The target is GrdX, a protein from an unclassified Aminobacterium, and the sequence used here may be just one domain of it. The site is a patch of helices and loops with the edge of a strand, and the binder is an antibody Fv. All structures and binding outcomes below come from computation rather than measurement.

Target sequence: MRILSNNPRVISAFSQAESIKGSASLVLEFARKYIHVGFVLFAHPLAGNARLCRNPYRSVVLDGPQNEVCARSVLWIDDAIERLSRGQFDSDIAKQDDYSFIDYDLLLSTIRLNIT

Starting Fv: VH: DVQLQESGPSLVKPSQTLSLTCSVTGDLVGYRIWSWIRKFPGNRLEYMGYVFDPELLDYNPSLKSRISITRDTSKNQYYLDLNSVTTEDTATYYCANDNFYYWGQGTLVTVSA VL: DIVLTQSPATLSVTPGNSVSLSCRASQSFDLSLHWYQQKSHESPRLLIKAVSTRASGIPSRFSGSGSGTDFTLSINSVETEDFGMYFCQQDYDEVVTFGGGTKLEIK

Backbone model:
């Protein structure tokens, strides 16, 4: 399991998580690079959160790597990158802690639903 | 366990290029983001930049005209090149991962005539 | 760039006493403040992530707090192994910066 995130709460909770210094869009660009070397998305990066496009924090969970590129993961990451490119992130400092928690909570839910 | 080890010359002359190697064990260089940090005499730390691949990297604006960070996935190494050094580039150089959880031991590079 | 100003520059303490180290940021942010320890001849070691979360293996005598522009590292009952340099670091904006450090030394 590999975690890519710009969320300090996630980086704090998962010592092996990779810290992306930049926007939520940059996190998805790195995830796309990982997919093309054989990593596989646990879930669509925008699943489960109607406000994800405005949340400045993003966490992505990957599995693998495997030998072949996962076509579903390519479709999901390209769709997510496109959707994030259409809007603006909410930069309100007063909301940073809440946004951080929402992303973290969704990450935990994604991990729980995909562990057997 | 991820382990990092810096290597390279300890003495570089002014106007030359400082070149360092970070050797990585316990992870694959192509599967992670890697950084360089340096510590000057007097304990000032400076973040230098990161690399993932030639298309995804970034450098501290103060260094952008003379720095290059690269990788070689076949050797499991990543590199620092700092051009046109002066005595002000004398520092201990560290390789580290993206969240600064794993650090190399550091290597002192002295720039001196 | 975000400037991090640490104070005091040097803090002398008798083992067993408690101390607080200050880090002040030139602009306001939340969560993106981290603390490192560096002992003589060693690499920096992550102590506290995201203002208040101890890194793995860090003793409970270390704690962090703060918000906005003012952040604090507290060491309850300083031990002899705690002497060395302490740095704050921010990654809120695209240019990572470190504070100038506080030297913790034996009184």
């Amino acid at each position: 399991m590999r975690i890519l995130s710009n969320n300090p709460r996630v980086i704090s909770a998962f010592s092996q998580a990779e810290s992306i210094k930049g926007s939520a869009s940059l996190v998805l660009e790195f995830a796309r690079k990982y997919i093309h070397v054989g990593f596989v998305l646990f879930a669509h990066p925008l699943a489960g959160n109607a406000r994800l496009c405005r949340n400045p924090y993003r966490s992505v969970v990957l599995d693998g790597p495997q030998n072949e590129v996962c076509a579903r993961s390519v479709l999901w990451i390209d769709d997510a990158i496109e959707r994030l490119s259409r809007g603006q992130f909410d930069s309100d400092i007063a909301k940073q802690d809440d946004y951080s928690f929402i992303d973290y909570d969704l990450l935990l839910s994604t991990i729980r639903l995909n562990i057997t | 366990d991820v382990q990092l080890q810096e290597s390279g010359p300890s003495l570089v002359k002014p106007s030359q290029t400082l070149s360092l190697t970070c050797s990585v064990t316990g992870d694959l260089v192509g599967y992670r983001i890697w950084s360089w940090i340096r510590k000057f005499p007097g304990n000032r730390l400076e973040y230098m930049g990161y690399v993932f691949d030639p298309e995804l990297l970034d450098y501290n604006p103060s260094l952008k005209s003379r720095i290059s960070i690269t990788r070689d996935t076949s050797k499991n190494q990543y590199y620092l090149d700092l051009n046109s050094v002066t005595t002000e580039d004398t520092a201990t150089y560290y390789c580290a991962n993206d969240n600064f959880y794993y650090w190399g031991q550091g290597t002192l590079v002295t720039v001196s005539a | 760039d975000i400037v991090l100003t640490q104070s005091p520059a040097t803090l002398s303490v008798t083992p067993g006493n408690s101390v607080s180290l200050s880090c002040r940021a030139s602009q306001s942010f939340d969560l993106s403040l981290h603390w490192y320890q560096q002992k003589s001849h060693e690499s920096p070691r992550l102590l506290i992530k995201a203002v208040s979360t101890r890194a793995s293996g860090i003793p409970s005598r270390f704690s962090g707090s703060g918000s906005g522009t003012d952040f604090t590292l507290s060491i309850n009952s300083v031990e002899t192994e705690d002497f060395g340099m302490y740095f704050c670091q921010q990654d809120y904006d695209e240019v990572v910066t470190f504070g100038g450090g506080t030297k913790l030394e034996i009184k």

Numbering runs sequentially along each chain, not by an antibody scheme. In the starting model, heavy-chain CDR-H2 lies against the target helix bearing Phe30 and Lys33, and CDR-H3 follows the target loop from Ala17 to Lys21. The light chain meets the target around Pro8, Ser12 and Gln96. Each mutant is built on and compared with the best design so far, which I call the template.

## Mutant 1: light-chain Ser32

Our model estimates that tyrosine in place of light-chain Ser32 leaves binding about the same. The serine only grazes target Pro8, whereas the tyrosine packs against Pro8 and Tyr57 and hydrogen-bonds to the latter. However, light-chain Tyr92 loses its hydrogen bond to target Gln96, so gain and loss may cancel. The template stays.

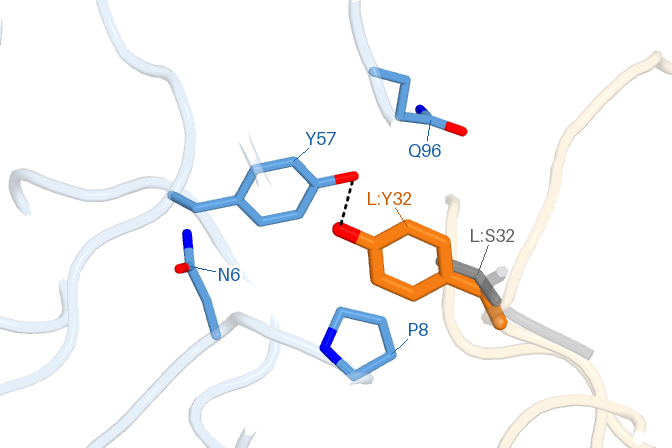
Tyrosine in place of light-chain Ser32 near target Pro8, Tyr57 and Gln96, with the old side chain gray, the new one orange and the target's residues blue. Only one of the repeated predictions is pictured each time, with dashes for its possible hydrogen bonds; only those that persist from model to model count as bonds in the text.

## Mutant 2: heavy-chain Tyr31

Computed for histidine in place of heavy-chain Tyr31: tighter binding. The smaller ring still packs on target Val37, Phe39 and Pro65, and the backbone keeps its hydrogen bond to target Arg2 while losing the one to Tyr34.

The benefit may arise elsewhere. Heavy-chain Asp98 gives up its hydrogen bond to target Ser19, but escapes the like charge of Glu18 and forms a salt bridge with Lys21. Light-chain Lys49 also gains contact with target Ile11 and Ser15. This becomes the template.

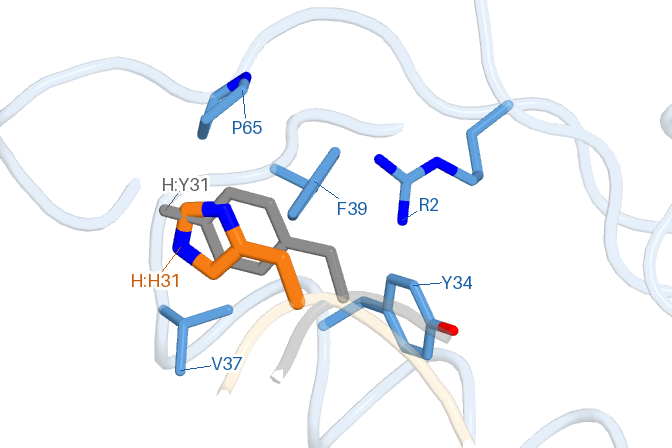
Histidine in place of heavy-chain Tyr31, with target Arg2, Tyr34, Val37, Phe39 and Pro65.

## Mutant 3: heavy-chain Pro54 and Asp98

Carrying glutamate in place of heavy-chain Pro54 and asparagine in place of heavy-chain Asp98, the Fv is predicted to bind better. Neither residue at position 54 holds a steady target contact, and Asn98 merely brushes target Ser19, giving up the salt bridge to Lys21. A neutral amide might suit a loop containing target Glu18, but the contacts don't explain the gain, and neither mutation is tested alone. Both carry forward.

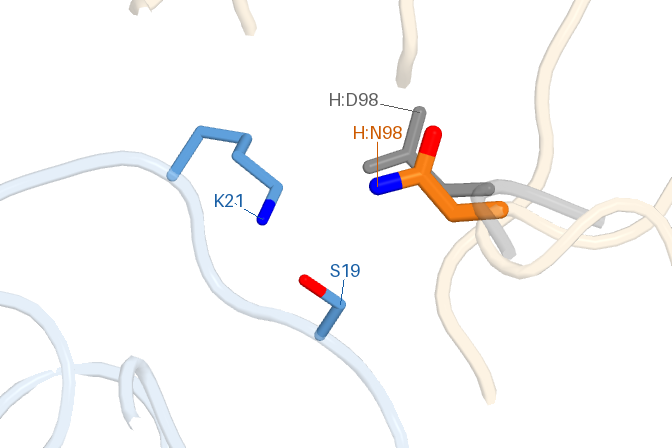
Asparagine in place of heavy-chain Asp98, with target Ser19 and Lys21.

## Mutant 4: heavy-chain Tyr50

The model estimates that tryptophan in place of heavy-chain Tyr50 greatly diminishes binding. Both rings pack on target Phe30, and heavy-chain Asn98 even gains a hydrogen bond to the target's Ser19 backbone. The contacts offer no explanation, though the larger indole may fit poorly here. Tyr50 stays.

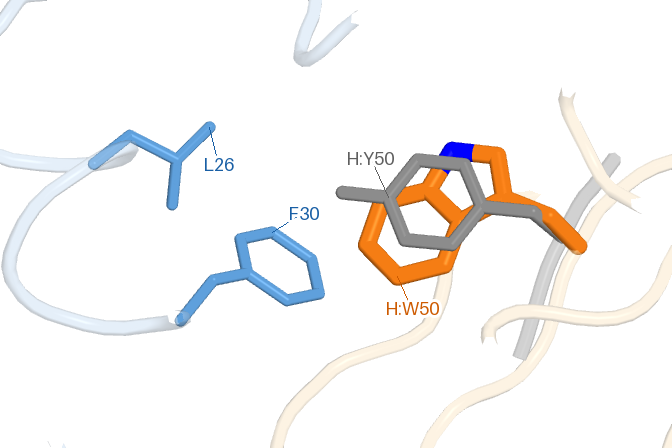
Tryptophan in place of heavy-chain Tyr50, with target Leu26 and Phe30.

## Mutant 5: light-chain Val95

Computed for asparagine in place of light-chain Val95: essentially unaltered binding. Neither side chain makes steady contact with the target, which probably explains the tolerance. The hydrogen bond from heavy-chain Asn98 to target Ser19 appears again, and the template is unchanged.

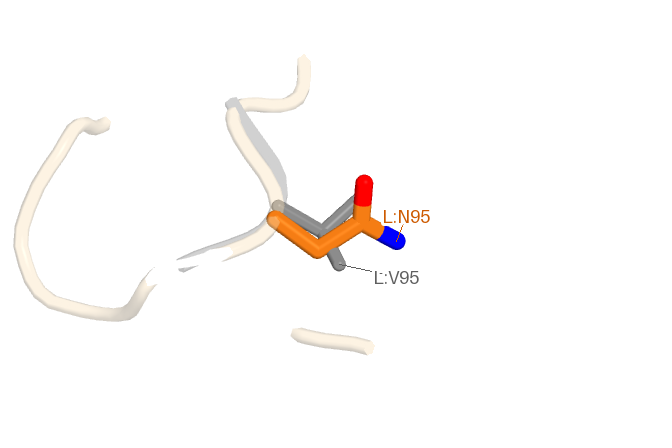
Asparagine in place of light-chain Val95, with no target residue close enough to draw.

## Mutant 6: heavy-chain Asn99

With phenylalanine in place of heavy-chain Asn99, the Fv is expected to bind far worse than the template. The asparagine hydrogen-bonds to the backbone of target Ala17, while the phenyl ring can only pack against Glu18. Exposed loop backbone likely needs a polar partner here, and new hydrogen bonds to target Ser12, Ser15 and Ser19 don't compensate. Asn99 is kept.

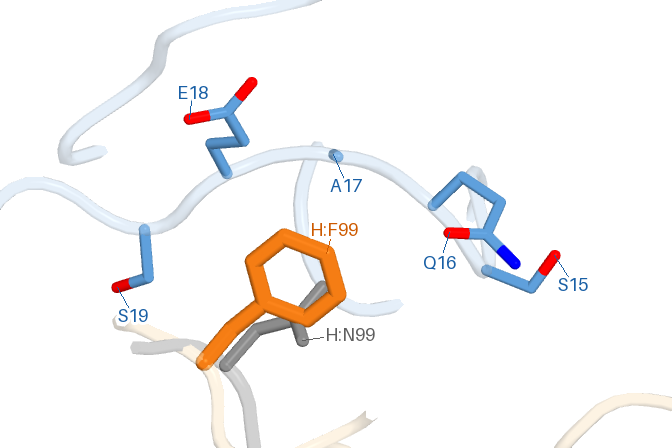
Phenylalanine in place of heavy-chain Asn99, beside the target loop from Ser15 to Ser19.

## Mutant 7: heavy-chain Ile33, Glu55 and Leu56

Our model estimates that leucine in place of Ile33, isoleucine in place of Glu55 and proline in place of Leu56, all heavy-chain, together weaken binding severely. The mutant cannot be placed reliably on the target, so its contacts are unknown.

In the template, Ile33 packs on target Phe30 and bonds through its backbone to Glu18. Heavy-chain Glu55 forms a salt bridge with target Lys33, and heavy-chain Leu56 covers target Glu29, Phe30 and Lys33. Isoleucine cannot pair with a charge and proline may distort the loop, but no single mutation can be blamed. None is kept.

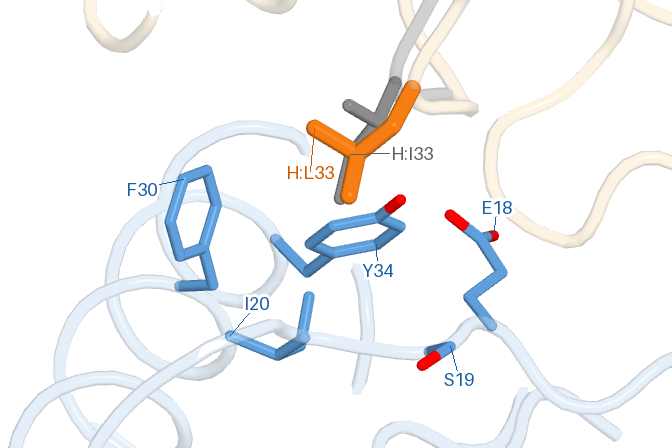
Leucine in place of heavy-chain Ile33, with target Glu18, Ile20, Phe30 and Tyr34.

## Mutant 8: light-chain Leu31

Computed for phenylalanine in place of light-chain Leu31: weaker binding. Leucine packs on target Pro8 and Arg9, and phenylalanine on Pro8 alone. A rigid, bulky ring may be awkward against this helix, and the template stands.

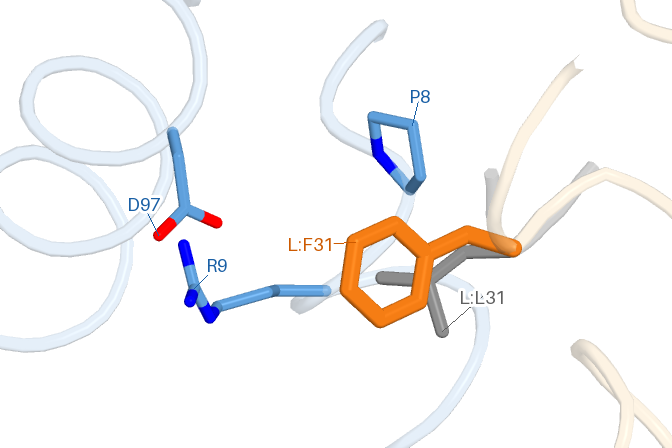
Phenylalanine in place of light-chain Leu31, with target Pro8, Arg9 and Asp97.

## Mutant 9: light-chain Ser32 and Tyr92

Carrying tyrosine in place of light-chain Ser32 and leucine in place of light-chain Tyr92, the Fv is predicted to bind worse. Tyr32 packs on target Pro8, this time without engaging Tyr57, and Leu92 loses the old ring's faint contact with target Gln96. Tyr32 alone was neutral, which casts suspicion on Leu92, but that was on an earlier template. Both are dropped.

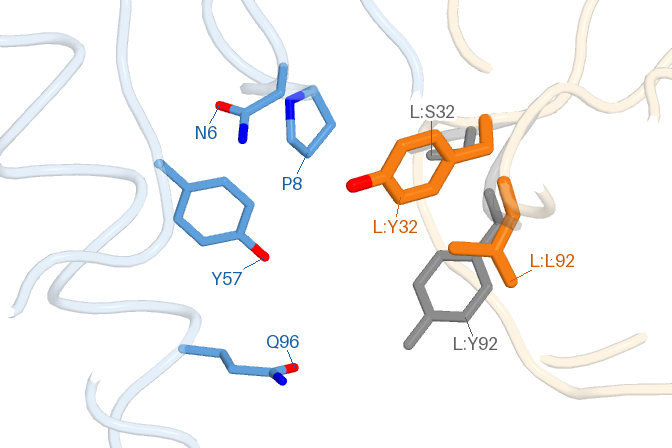
Tyrosine in place of light-chain Ser32 and leucine in place of light-chain Tyr92, with target Pro8, Tyr57 and Gln96.

## Mutant 10: heavy-chain Leu56

The model estimates that tyrosine in place of heavy-chain Leu56 diminishes binding. Tyrosine keeps the packing on target Glu29, Phe30 and Lys33, reaches Leu26 and hydrogen-bonds to Glu29. Meanwhile, heavy-chain Asp53 stops packing on target Lys33, so the ring may disturb the fit around that lysine despite touching more of the helix. Leu56 stays.

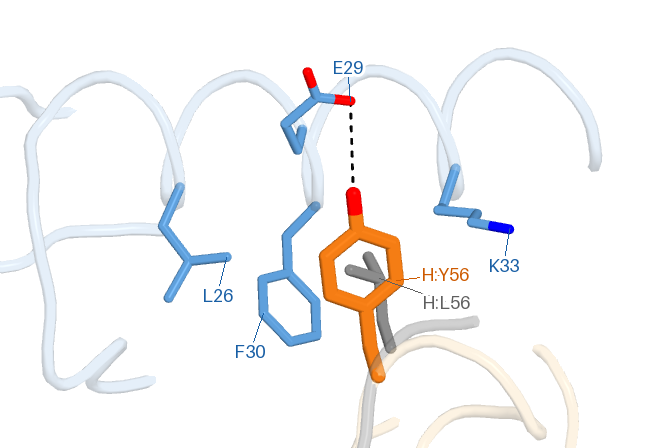
Tyrosine in place of heavy-chain Leu56, with target Leu26, Glu29, Phe30 and Lys33.

## Mutant 11: heavy-chain Ile33 and Asp53

Computed for valine in place of heavy-chain Ile33 with glycine in place of heavy-chain Asp53: much weaker binding. The model finds no trustworthy arrangement for the complex. Valine shortens a side chain that packs on target Phe30, and glycine removes a salt bridge to target Lys33. As in mutant 7, the same hydrophobic patch and charge are affected together, so their roles can't be separated. The template is retained.

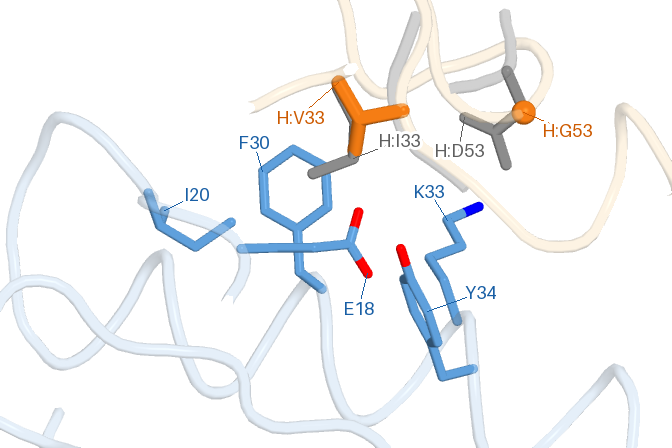
Valine in place of heavy-chain Ile33 and glycine in place of heavy-chain Asp53, laid onto the template's pose, with target Glu18, Phe30 and Lys33.

## Mutant 12: heavy-chain Arg32 and Tyr50

With glutamine in place of heavy-chain Arg32 and leucine in place of heavy-chain Tyr50, the Fv is expected to bind far worse. Glutamine removes a like-charge pairing with target Arg2, but also the packing there, and only skims Arg2, Glu18 and Tyr34. Leucine loses steady contact with target Phe30. Either loss could outweigh the electrostatic relief, and neither mutation is kept.

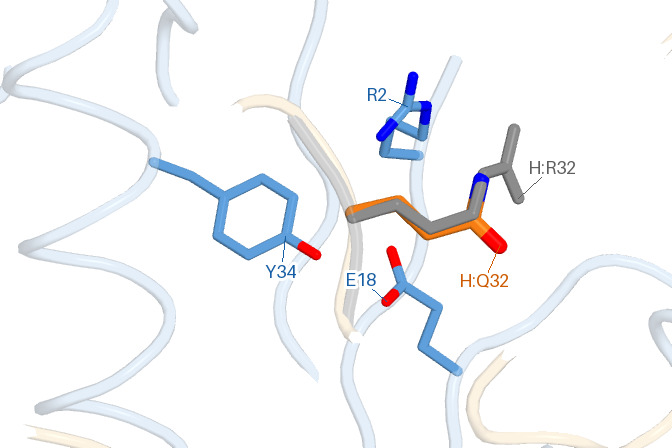
Glutamine in place of heavy-chain Arg32, with target Arg2, Glu18 and Tyr34.

## Mutant 13: light-chain Leu31

Our model estimates that tryptophan in place of light-chain Leu31 reduces binding. The indole keeps target Pro8 and trades Arg9 for Ser12, while the backbone of light-chain Tyr92 gains a hydrogen bond to target Lys21. Together with the phenylalanine result, this suggests that aromatic bulk is unwelcome here. The template stays.

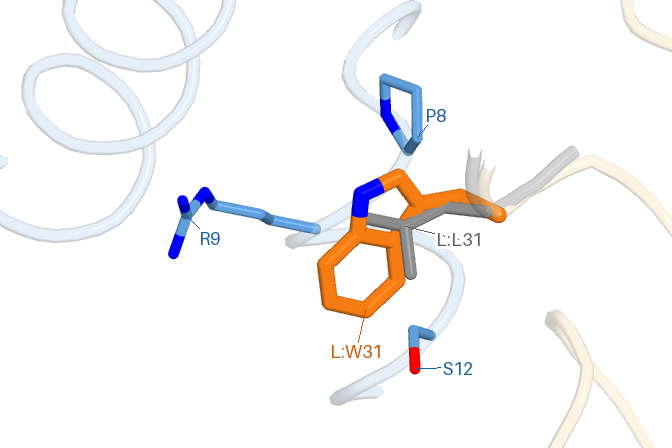
Tryptophan in place of light-chain Leu31, with target Pro8, Arg9 and Ser12.

## Mutant 14: heavy-chain Phe100, light-chain Leu31 and Val95

Computed for leucine in place of heavy-chain Phe100, glycine in place of light-chain Leu31 and asparagine in place of light-chain Val95: tighter binding. Positions 100 and 95 have no steady target contact before or after, and Gly31 hardly reaches target Pro8. Glycine gives up target Arg9 too, so losing that contact is unlikely to be the whole problem with the aromatic rings.

Elsewhere, heavy-chain Arg32 gains a salt bridge to target Glu18, and heavy-chain Asn98 hydrogen-bonds to target Ser19 and Lys21. Less bulk may let the Fv settle against this loop. Asn95 alone was neutral, but the other mutations are never isolated. All three enter the template.

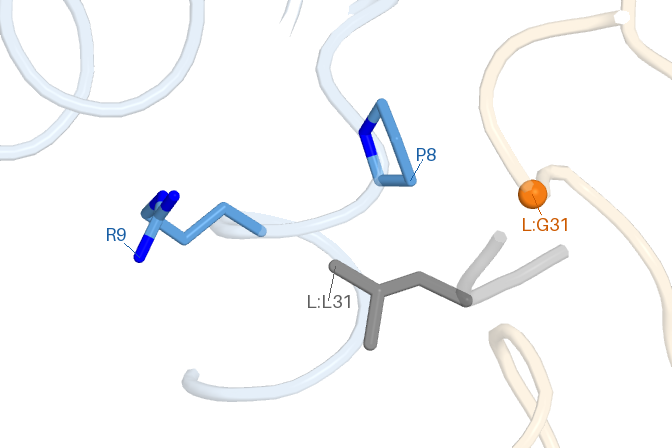
Glycine in place of light-chain Leu31, with target Pro8 and Arg9.

## Mutant 15: light-chain Lys49

Carrying threonine in place of light-chain Lys49, the Fv is predicted to bind far worse. This framework lysine hydrogen-bonds to the backbone of target Ile11 and packs on Ser12, and threonine seems too short for either job. Heavy-chain Arg32 also loses its hold on target Arg2 and Glu18, and heavy-chain Asn99 its packing on target Ser19. The lysine may steady the whole interface, and it is kept.

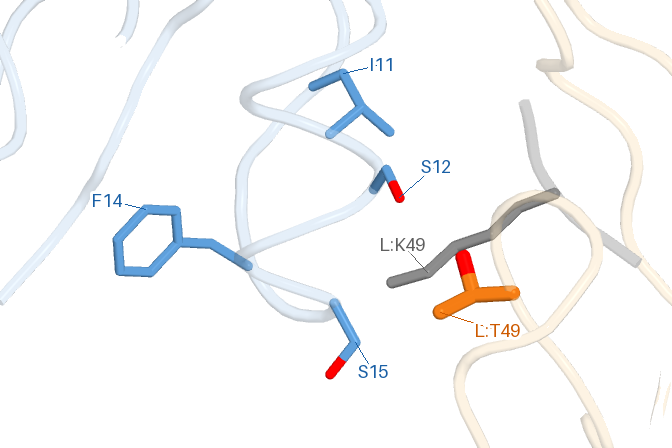
Threonine in place of light-chain Lys49, with target Ile11, Ser12, Phe14 and Ser15.

## Mutant 16: heavy-chain Asp58

The model estimates that histidine in place of heavy-chain Asp58 boosts binding. Neither residue contacts the target steadily, though light-chain Glu94 now packs on target Lys21. The effect is presumably indirect, perhaps through removal of a negative charge, and the contacts leave it largely unexplained. This becomes the template.

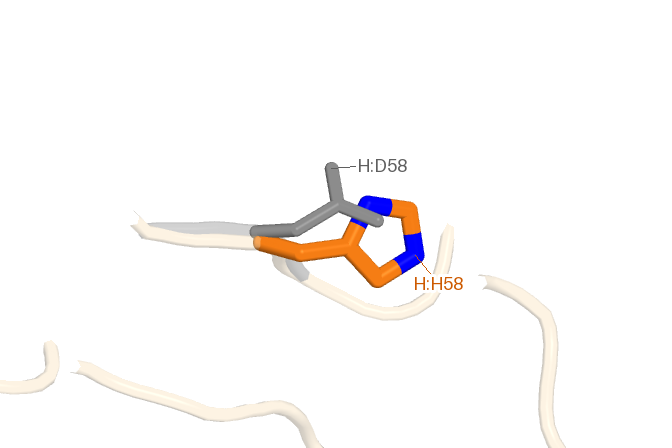
Histidine in place of heavy-chain Asp58, with no target residue near enough to show.

## Mutant 17: light-chain Asp30

Computed for isoleucine in place of light-chain Asp30: about the same binding. Aspartate packs on target Pro8 and Tyr57 and hydrogen-bonds to Tyr57, whereas isoleucine rests on target Gln96. Light-chain Glu94 gains a backbone hydrogen bond with target Lys21, while some packing on target Glu18 and Pro8 is lost elsewhere. It looks like an even trade, and Asp30 remains.

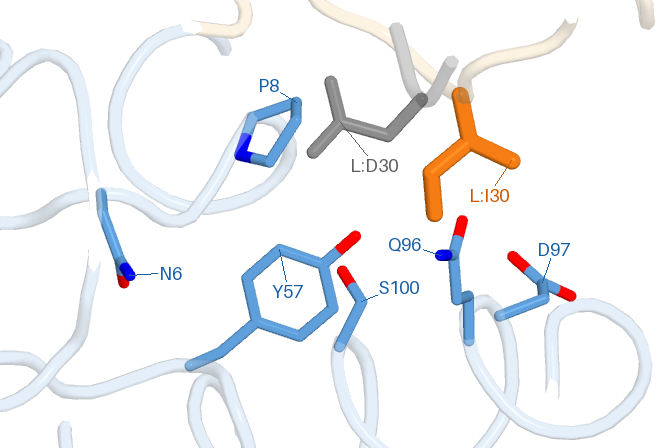
Isoleucine in place of light-chain Asp30, with target Pro8, Tyr57 and Gln96.

## Mutant 18: heavy-chain Asn98, light-chain Ala50 and Tyr92

With histidine in place of heavy-chain Asn98, glutamine in place of light-chain Ala50 and leucine in place of light-chain Tyr92, the Fv is expected to bind far worse. His98 still bonds to target Ser19, but loses the packing on Glu18 and the side-chain hydrogen bond to Lys21. Gln50 adds target Ile11 to its packing on Pro8 and Ser12, and position 92 remains marginal.

Heavy-chain Ile33 and Asn99 also lose contacts with target Glu18 and Ser19, respectively. A looser grip on that loop may outweigh a new salt bridge from light-chain Asp91 to target Lys21, though no mutation can be singled out. All are discarded.

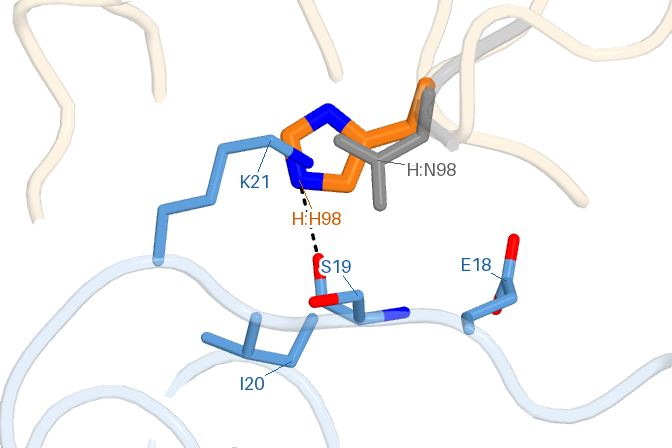
Histidine in place of heavy-chain Asn98, beside the target loop from Glu18 to Lys21.

## The final design and what the target wants

The best design is mutant 16, which has a confidently modelled interface and is predicted to bind far better than the start. It carries heavy-chain His31, Glu54, His58, Asn98 and Leu100, plus light-chain Gly31 and Asn95.

Final Fv: VH: DVQLQESGPSLVKPSQTLSLTCSVTGDLVGHRIWSWIRKFPGNRLEYMGYVFDEELLHYNPSLKSRISITRDTSKNQYYLDLNSVTTEDTATYYCANNNLYYWGQGTLVTVSA VL: DIVLTQSPATLSVTPGNSVSLSCRASQSFDGSLHWYQQKSHESPRLLIKAVSTRASGIPSRFSGSGSGTDFTLSINSVETEDFGMYFCQQDYDENVTFGGGTKLEIK

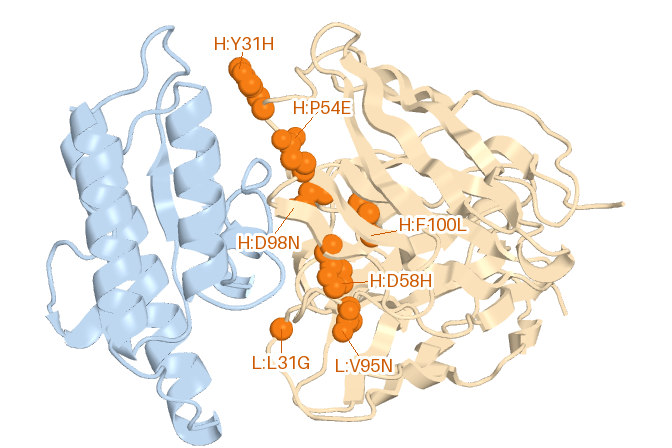
The whole final complex, with the target pale blue, the binder pale orange and side chains that differ from the start as orange spheres.

At target Phe30, the predictions favor hydrophobic packing from heavy-chain Ile33, Tyr50, Phe52 and Leu56, with acidic heavy-chain Asp53 and Glu55 meeting target Lys33. Along the target loop from Ala17 to Lys21, they favor small hydrogen-bonding amides at heavy-chain 98 and 99, with heavy-chain Arg32 pairing with target Glu18. Some of these preferences rest only on combined mutations or modelled contacts.

The predictions also favor a long hydrogen-bond donor at light-chain 49 to reach the backbone of target Ile11, and histidine over tyrosine at heavy-chain 31, against target Val37, Phe39 and Pro65. Light-chain 30 and 95 look tolerant, and residues without direct contact, such as heavy-chain 58, can still matter.

Avoid adding aromatic bulk at heavy-chain 50, 56 and 99 or light-chain 31, and avoid stripping the partners of target Phe30 and Lys33. On this surface, a larger side chain that touches more of the target is no guarantee of tighter predicted binding.